Shaping a nanobody against thioredoxin domain-containing protein 8

The target is human thioredoxin domain-containing protein 8, a member of the thioredoxin family.

Target sequence: MVQIIKDTNEFKTFLTAAGHKLAVVQFSSKRCGPCKRMFPVFHAMSVKYQNVFFANVDVNNSPELAETCHIKTIPTFQMFKKSQKVTLFSRIKRIICCYRSGFMSNLIFEFCGADAKKLEAKTQELM

The site combines a helical stretch bearing the acidic Glu64 and Glu67 with neighbouring loops. These present the basic Lys30 and Arg31, the segment from Val59 to Asn61, and the run from Ile71 to Ile74.

The binder is a nanobody of 119 residues, starting as: EVQLLESGGGEVQPGGSLRLSCAASGFTFSTYSLSWYRQAPGKQREWVSHISPRGYTIYAESVKGRFTISRDNAKNTLYLQMSSLRAEDTAVYYCARESESVDSDDDVWGQGTLVTVKP

Residues are numbered sequentially along each chain, not by an antibody scheme. Every structure and binding effect described here is a computational prediction, not a measurement. Each candidate makes substitutions in the baseline, the best binder so far, and is compared with it.

Q: Is lysine in place of Tyr56, in CDR2, a predicted improvement or regression in binding?

A: A regression. The tyrosine rests against the target's Glu67, Ile71 and Lys72 and hydrogen bonds to the Ile71 backbone. With lysine, the binder has no reliable placement. A flexible, charged chain is probably a poor stand-in for a flat ring tipped with a hydroxyl. Tyr56 stays.

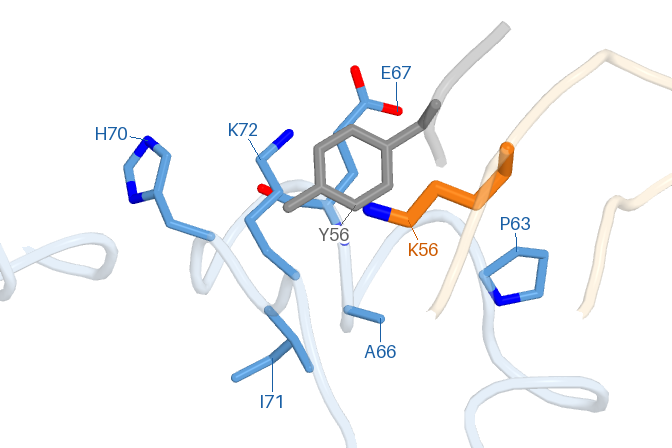
Lysine in place of Tyr56, with the old side chain gray, the new one orange, and target residues including Glu67, Ile71 and Lys72 blue. These views use one predicted model apiece and draw its polar contacts as dashes; some don't hold up in repeat predictions, and the text doesn't count them.

Q: Does valine in place of Ile58, in CDR2, hurt or help predicted binding?

A: It helps, and this candidate becomes the baseline. Valine, one carbon smaller, keeps isoleucine's contacts with the target's Val59 and Thr73 and adds Ile74. The binder shifts: its Glu98 gains a salt bridge to target Arg31, while its Tyr37 and Trp47 give up, respectively, packing and a backbone hydrogen bond with that arginine. The benefit may come from this reseating as much as from local fit.

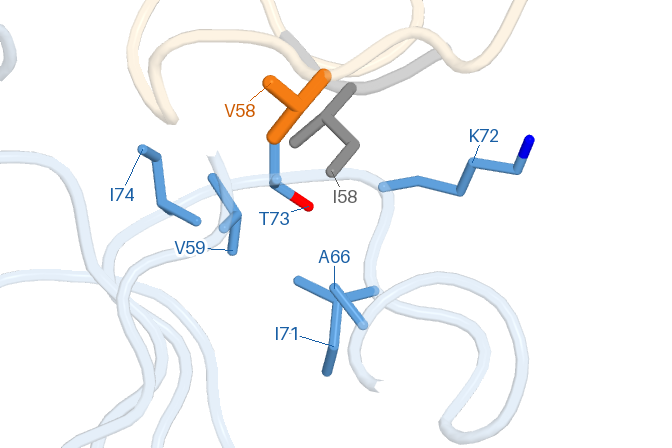
Valine in place of Ile58, with target Val59, Thr73 and Ile74.

Q: With aspartate in place of Thr57, in CDR2, would the binder be expected to lose grip?

A: Yes, its predicted grip loosens greatly, so Thr57 stays. The threonine only grazes the target's Ile71 and Lys72, yet the aspartate candidate cannot be positioned with confidence. Such light contacts do not explain so large a loss.

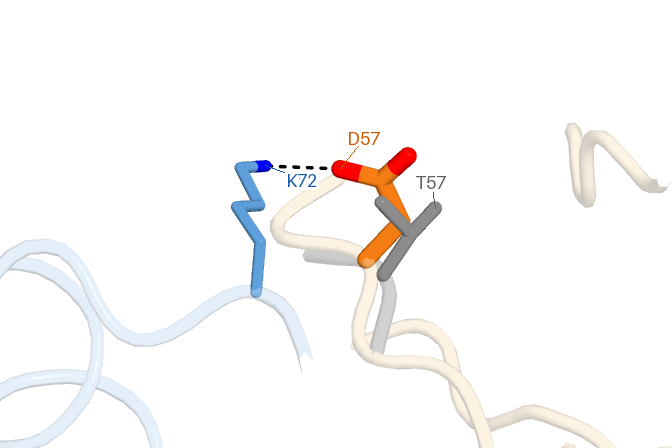
Aspartate in place of Thr57, with target Lys72.

Q: Do arginine in place of Tyr56 and serine in place of Glu98, in CDR3, together enhance predicted affinity?

A: No, it is greatly diminished, and neither is kept. In the baseline, Tyr56 lies against the target's Pro63, Ala66 and Glu67 and bonds to the Ile71 backbone, while binder Glu98 pairs with target Arg31. The candidate gives up both ring and acid and has no dependable binding arrangement. Either substitution could be responsible.

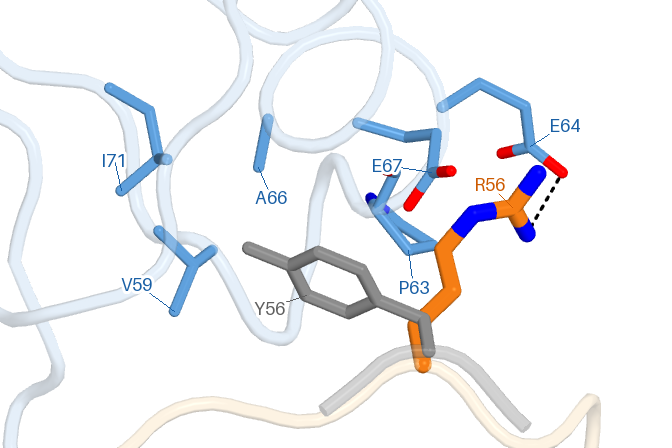
Arginine in place of Tyr56, with target Pro63, Ala66, Glu67 and Ile71.

Q: For computed binding, is tryptophan in place of Asp107, in CDR3, an improvement or a regression?

A: A large regression. Aspartate forms a salt bridge with target Arg31, and with tryptophan the binder's position becomes uncertain. The lost charge may matter, but so may the difficulty of housing a bulky ring. The baseline stands.

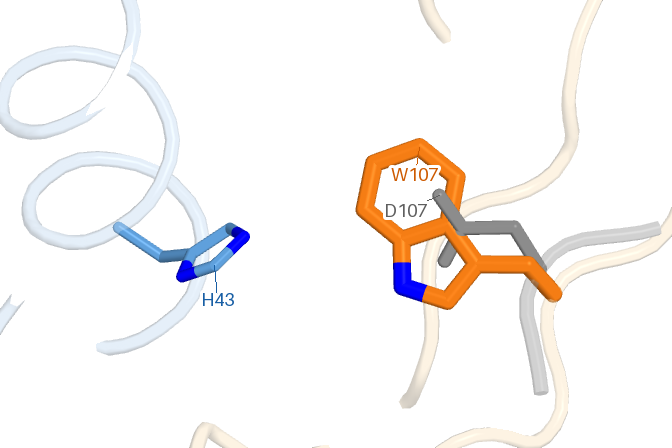
Tryptophan in place of Asp107, with target His43 and the old binder laid onto the new pose.

Q: Is glutamine in place of Asp103, in CDR3, predicted to hurt or help binding?

A: It hurts, and is dropped. The aspartate pairs with target Lys30, whereas the glutamine candidate yields no trustworthy complex. Glutamine plausibly surrenders the charge attraction without offering anything in exchange.

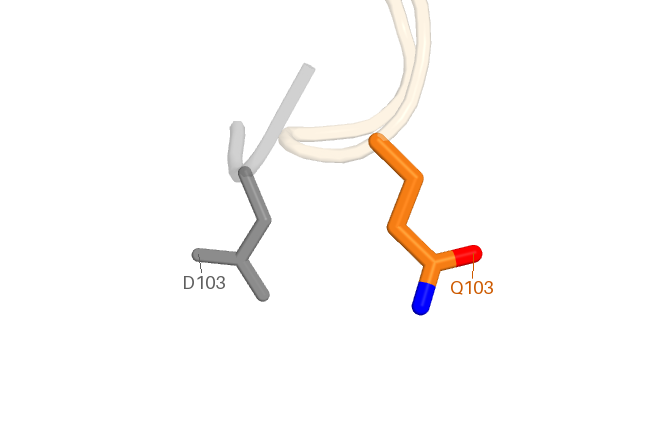
Glutamine in place of Asp103, with the old binder laid onto the new pose and no target residue near enough to draw.

Q: Would valine in place of Arg54, in CDR2, loosen the binder's modelled grip?

A: Yes, by a wide margin, so the baseline is unchanged. The arginine merely brushes target Glu64, yet with valine no convincing placement emerges. The contacts alone do not account for this, though a short, greasy side chain may be ill suited to the acidic helix.

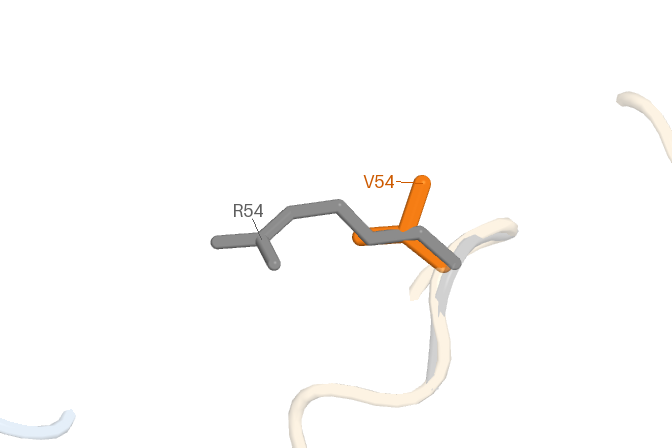
Valine in place of Arg54, with the old binder laid onto the new pose and no target residue within drawing range.

Q: Does a candidate with histidine in place of Arg54 and glutamine in place of Asp107 show enhanced predicted affinity?

A: Yes, slightly, and it becomes the baseline. Where arginine skimmed target Glu64, histidine sits against target Glu67 and hydrogen bonds to it. Gln107 loses the salt bridge to target Arg31 and finds no lasting partner.

The binder also shifts. Its framework Tyr37 and Trp47 recover their earlier contacts with target Arg31 and its Gln44 bonds to target Lys36, while its Val58 leaves target Ile74. Neither substitution can be credited alone, but the bridge from position 107 is evidently dispensable in this setting.

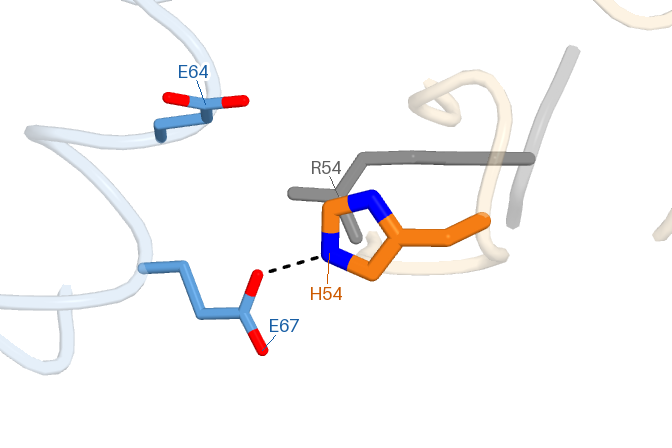
Histidine in place of Arg54, with target Glu64 and Glu67.

Q: Do arginine in place of His54, aspartate in place of Ser101 and aspartate in place of Gln107 amount to an improvement or a regression in predicted binding?

A: A slight improvement, and all are carried forward. Arg54 turns the hydrogen bond with target Glu67 into a salt bridge, and Asp107 pairs again with target Arg31. The framework contacts just gained disappear, while binder Val58 returns to target Ile74.

In CDR3, Ser101 lightly touched target Asn61, and Asp101 has no stable contact. Still, the other substitutions are reversions, so Asp101 alone separates this design from the one that introduced Val58. It may help through loop shape or longer-range attraction to the target's basic loop.

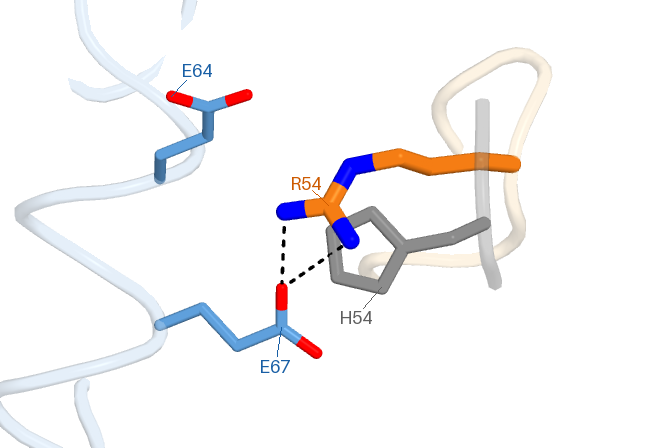
Arginine in place of His54, with target Glu64 and Glu67.

Q: Does isoleucine in place of Val58 hurt or help computed binding?

A: It hurts badly, and is not kept. Valine nestles against the target's Thr73 and Ile74, while isoleucine leaves the binding arrangement unresolved. The direction agrees with the earlier comparison of these residues. The starting design does accommodate isoleucine, however, so the fit of its branched shape probably depends on the rest of the binder.

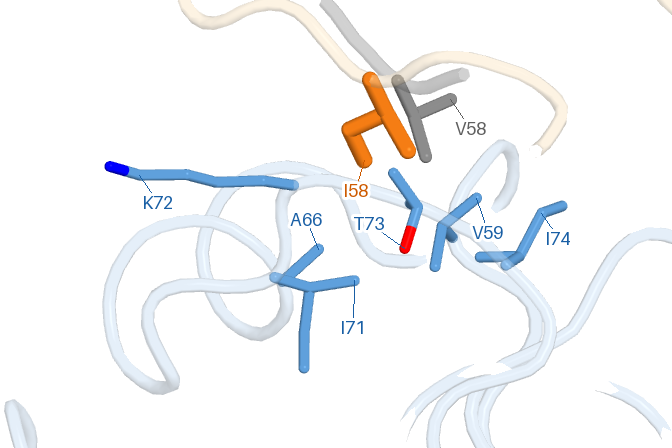
Isoleucine in place of Val58, with target Val59, Thr73 and Ile74.

Q: If the binder had isoleucine in place of Glu98, would its predicted grip loosen?

A: Yes, sharply, so Glu98 stays. Glutamate both lies along target Arg31 and forms a salt bridge with it. Isoleucine cannot pair with that charge, and the candidate has no reliable position. This lone substitution suggests that the acid is an important anchor.

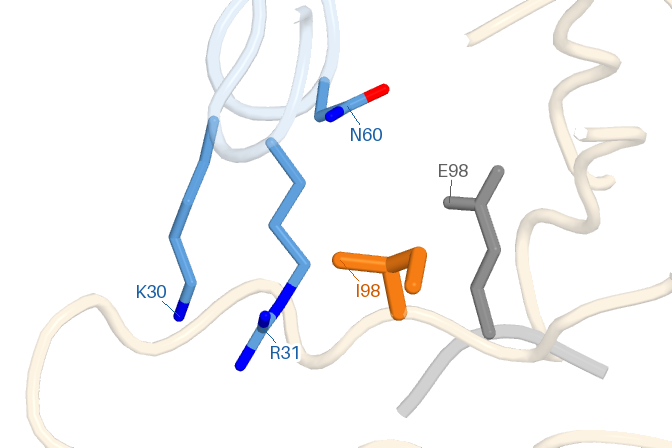
Isoleucine in place of Glu98, with target Lys30, Arg31 and Asn60.

Q: Is modelled affinity enhanced by tyrosine in place of His50, phenylalanine in place of Tyr56 and tryptophan in place of Ser99?

A: No, it is much diminished, and the baseline holds. His50 in CDR2 hydrogen bonds to target Asn60, Tyr56 covers the helix and bonds to the backbone of target Ile71, and Ser99 in CDR3 just reaches target Arg31. The candidate, which cannot be placed with any certainty, removes the hydroxyl at 56 and enlarges the other side chains. Crowding or lost hydrogen bonds could be at fault, but the effects cannot be separated.

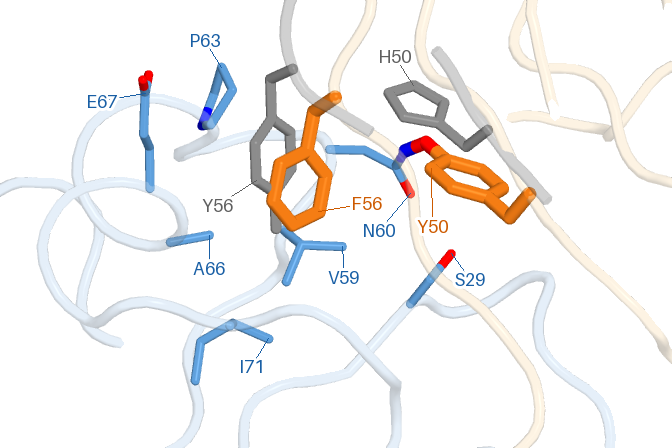
Phenylalanine in place of Tyr56 and tyrosine in place of His50, with target Asn60, Pro63, Glu67 and Ile71.

Q: Is proline in place of Asp103 expected to be an improvement or a regression in binding?

A: An improvement, and it joins the baseline. The salt bridge to target Lys30 gives way to proline packing against target Arg31. Binder Asp101 takes over the pairing with Lys30, despite coming close to the target's like-charged Asp58. Binder Glu100 gains a backbone hydrogen bond to Arg31, while binder His50 loses its bond to target Asn60. Unlike glutamine, proline restricts the backbone, which may hold CDR3 in a shape that suits the basic loop.

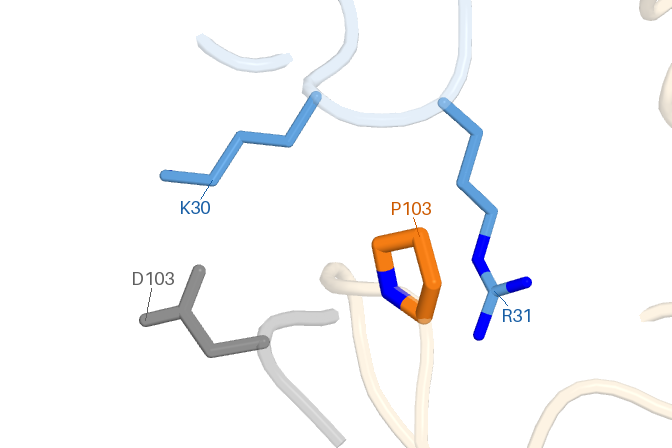
Proline in place of Asp103, with target Lys30 and Arg31 and the old binder laid onto the new pose.

Q: Does phenylalanine in place of Val58 hurt or help predicted binding?

A: It helps, and is kept. Valine touched the target's Thr73 and Ile74, whereas the ring reaches a hydrophobic patch formed by target Val59, Pro63, Ala66 and Ile71. Binder His50 regains its bond to target Asn60, and binder Thr57 bonds to target Lys72. Binder Tyr56 trades target Ala66 and the Ile71 backbone bond for contact with Glu64. Since both valine and phenylalanine outperform isoleucine, shape seems to matter more than size alone.

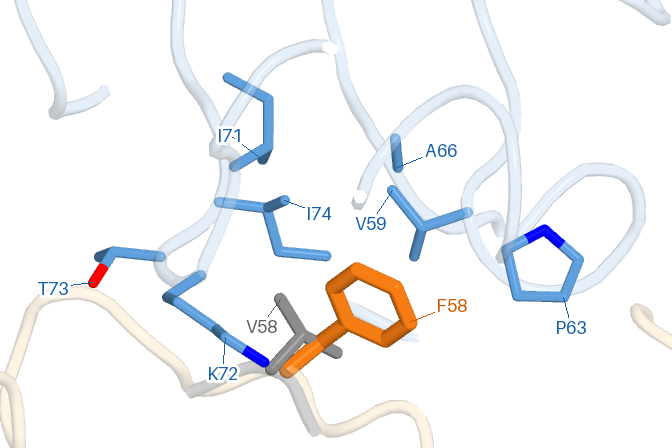
Phenylalanine in place of Val58, with target Val59, Pro63, Ala66 and Ile71.

This candidate is the best overall, with a confidently modelled interface and far better predicted binding than the start. It carries phenylalanine in place of Ile58, aspartate in place of Ser101 and proline in place of Asp103.

Final sequence: EVQLLESGGGEVQPGGSLRLSCAASGFTFSTYSLSWYRQAPGKQREWVSHISPRGYTFYAESVKGRFTISRDNAKNTLYLQMSSLRAEDTAVYYCARESEDVPSDDDVWGQGTLVTVKP

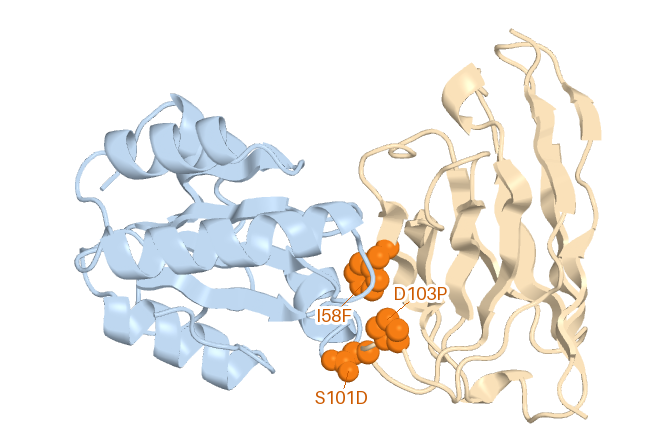
The whole final complex, with the target pale blue, the binder pale orange and the side chains that differ from the start as orange spheres.

Against the target's helix and the hydrophobic patch beside it, the predictions favor aromatic residues in CDR2: Tyr56 and Phe58. Binder position 54 does well with arginine or histidine, able to engage the helix's glutamates. The binder's His50 and Thr57 add hydrogen bonds, its Tyr59 pairs backbone to backbone with target Lys72 and Ile74, and its framework Trp47, Glu61 and Lys64 pack against the target's loops.

Against the target's Lys30 and Arg31, the predictions favor an acidic CDR3, with salt bridges from Glu98, Asp101 and the more negotiable Asp107, and a rigid proline at 103. They disfavor lysine at binder position 56, aspartate at 57, isoleucine at 58 and glutamine at 103, along with the hydrophobic replacements tried at the charged positions 54, 98 and 107.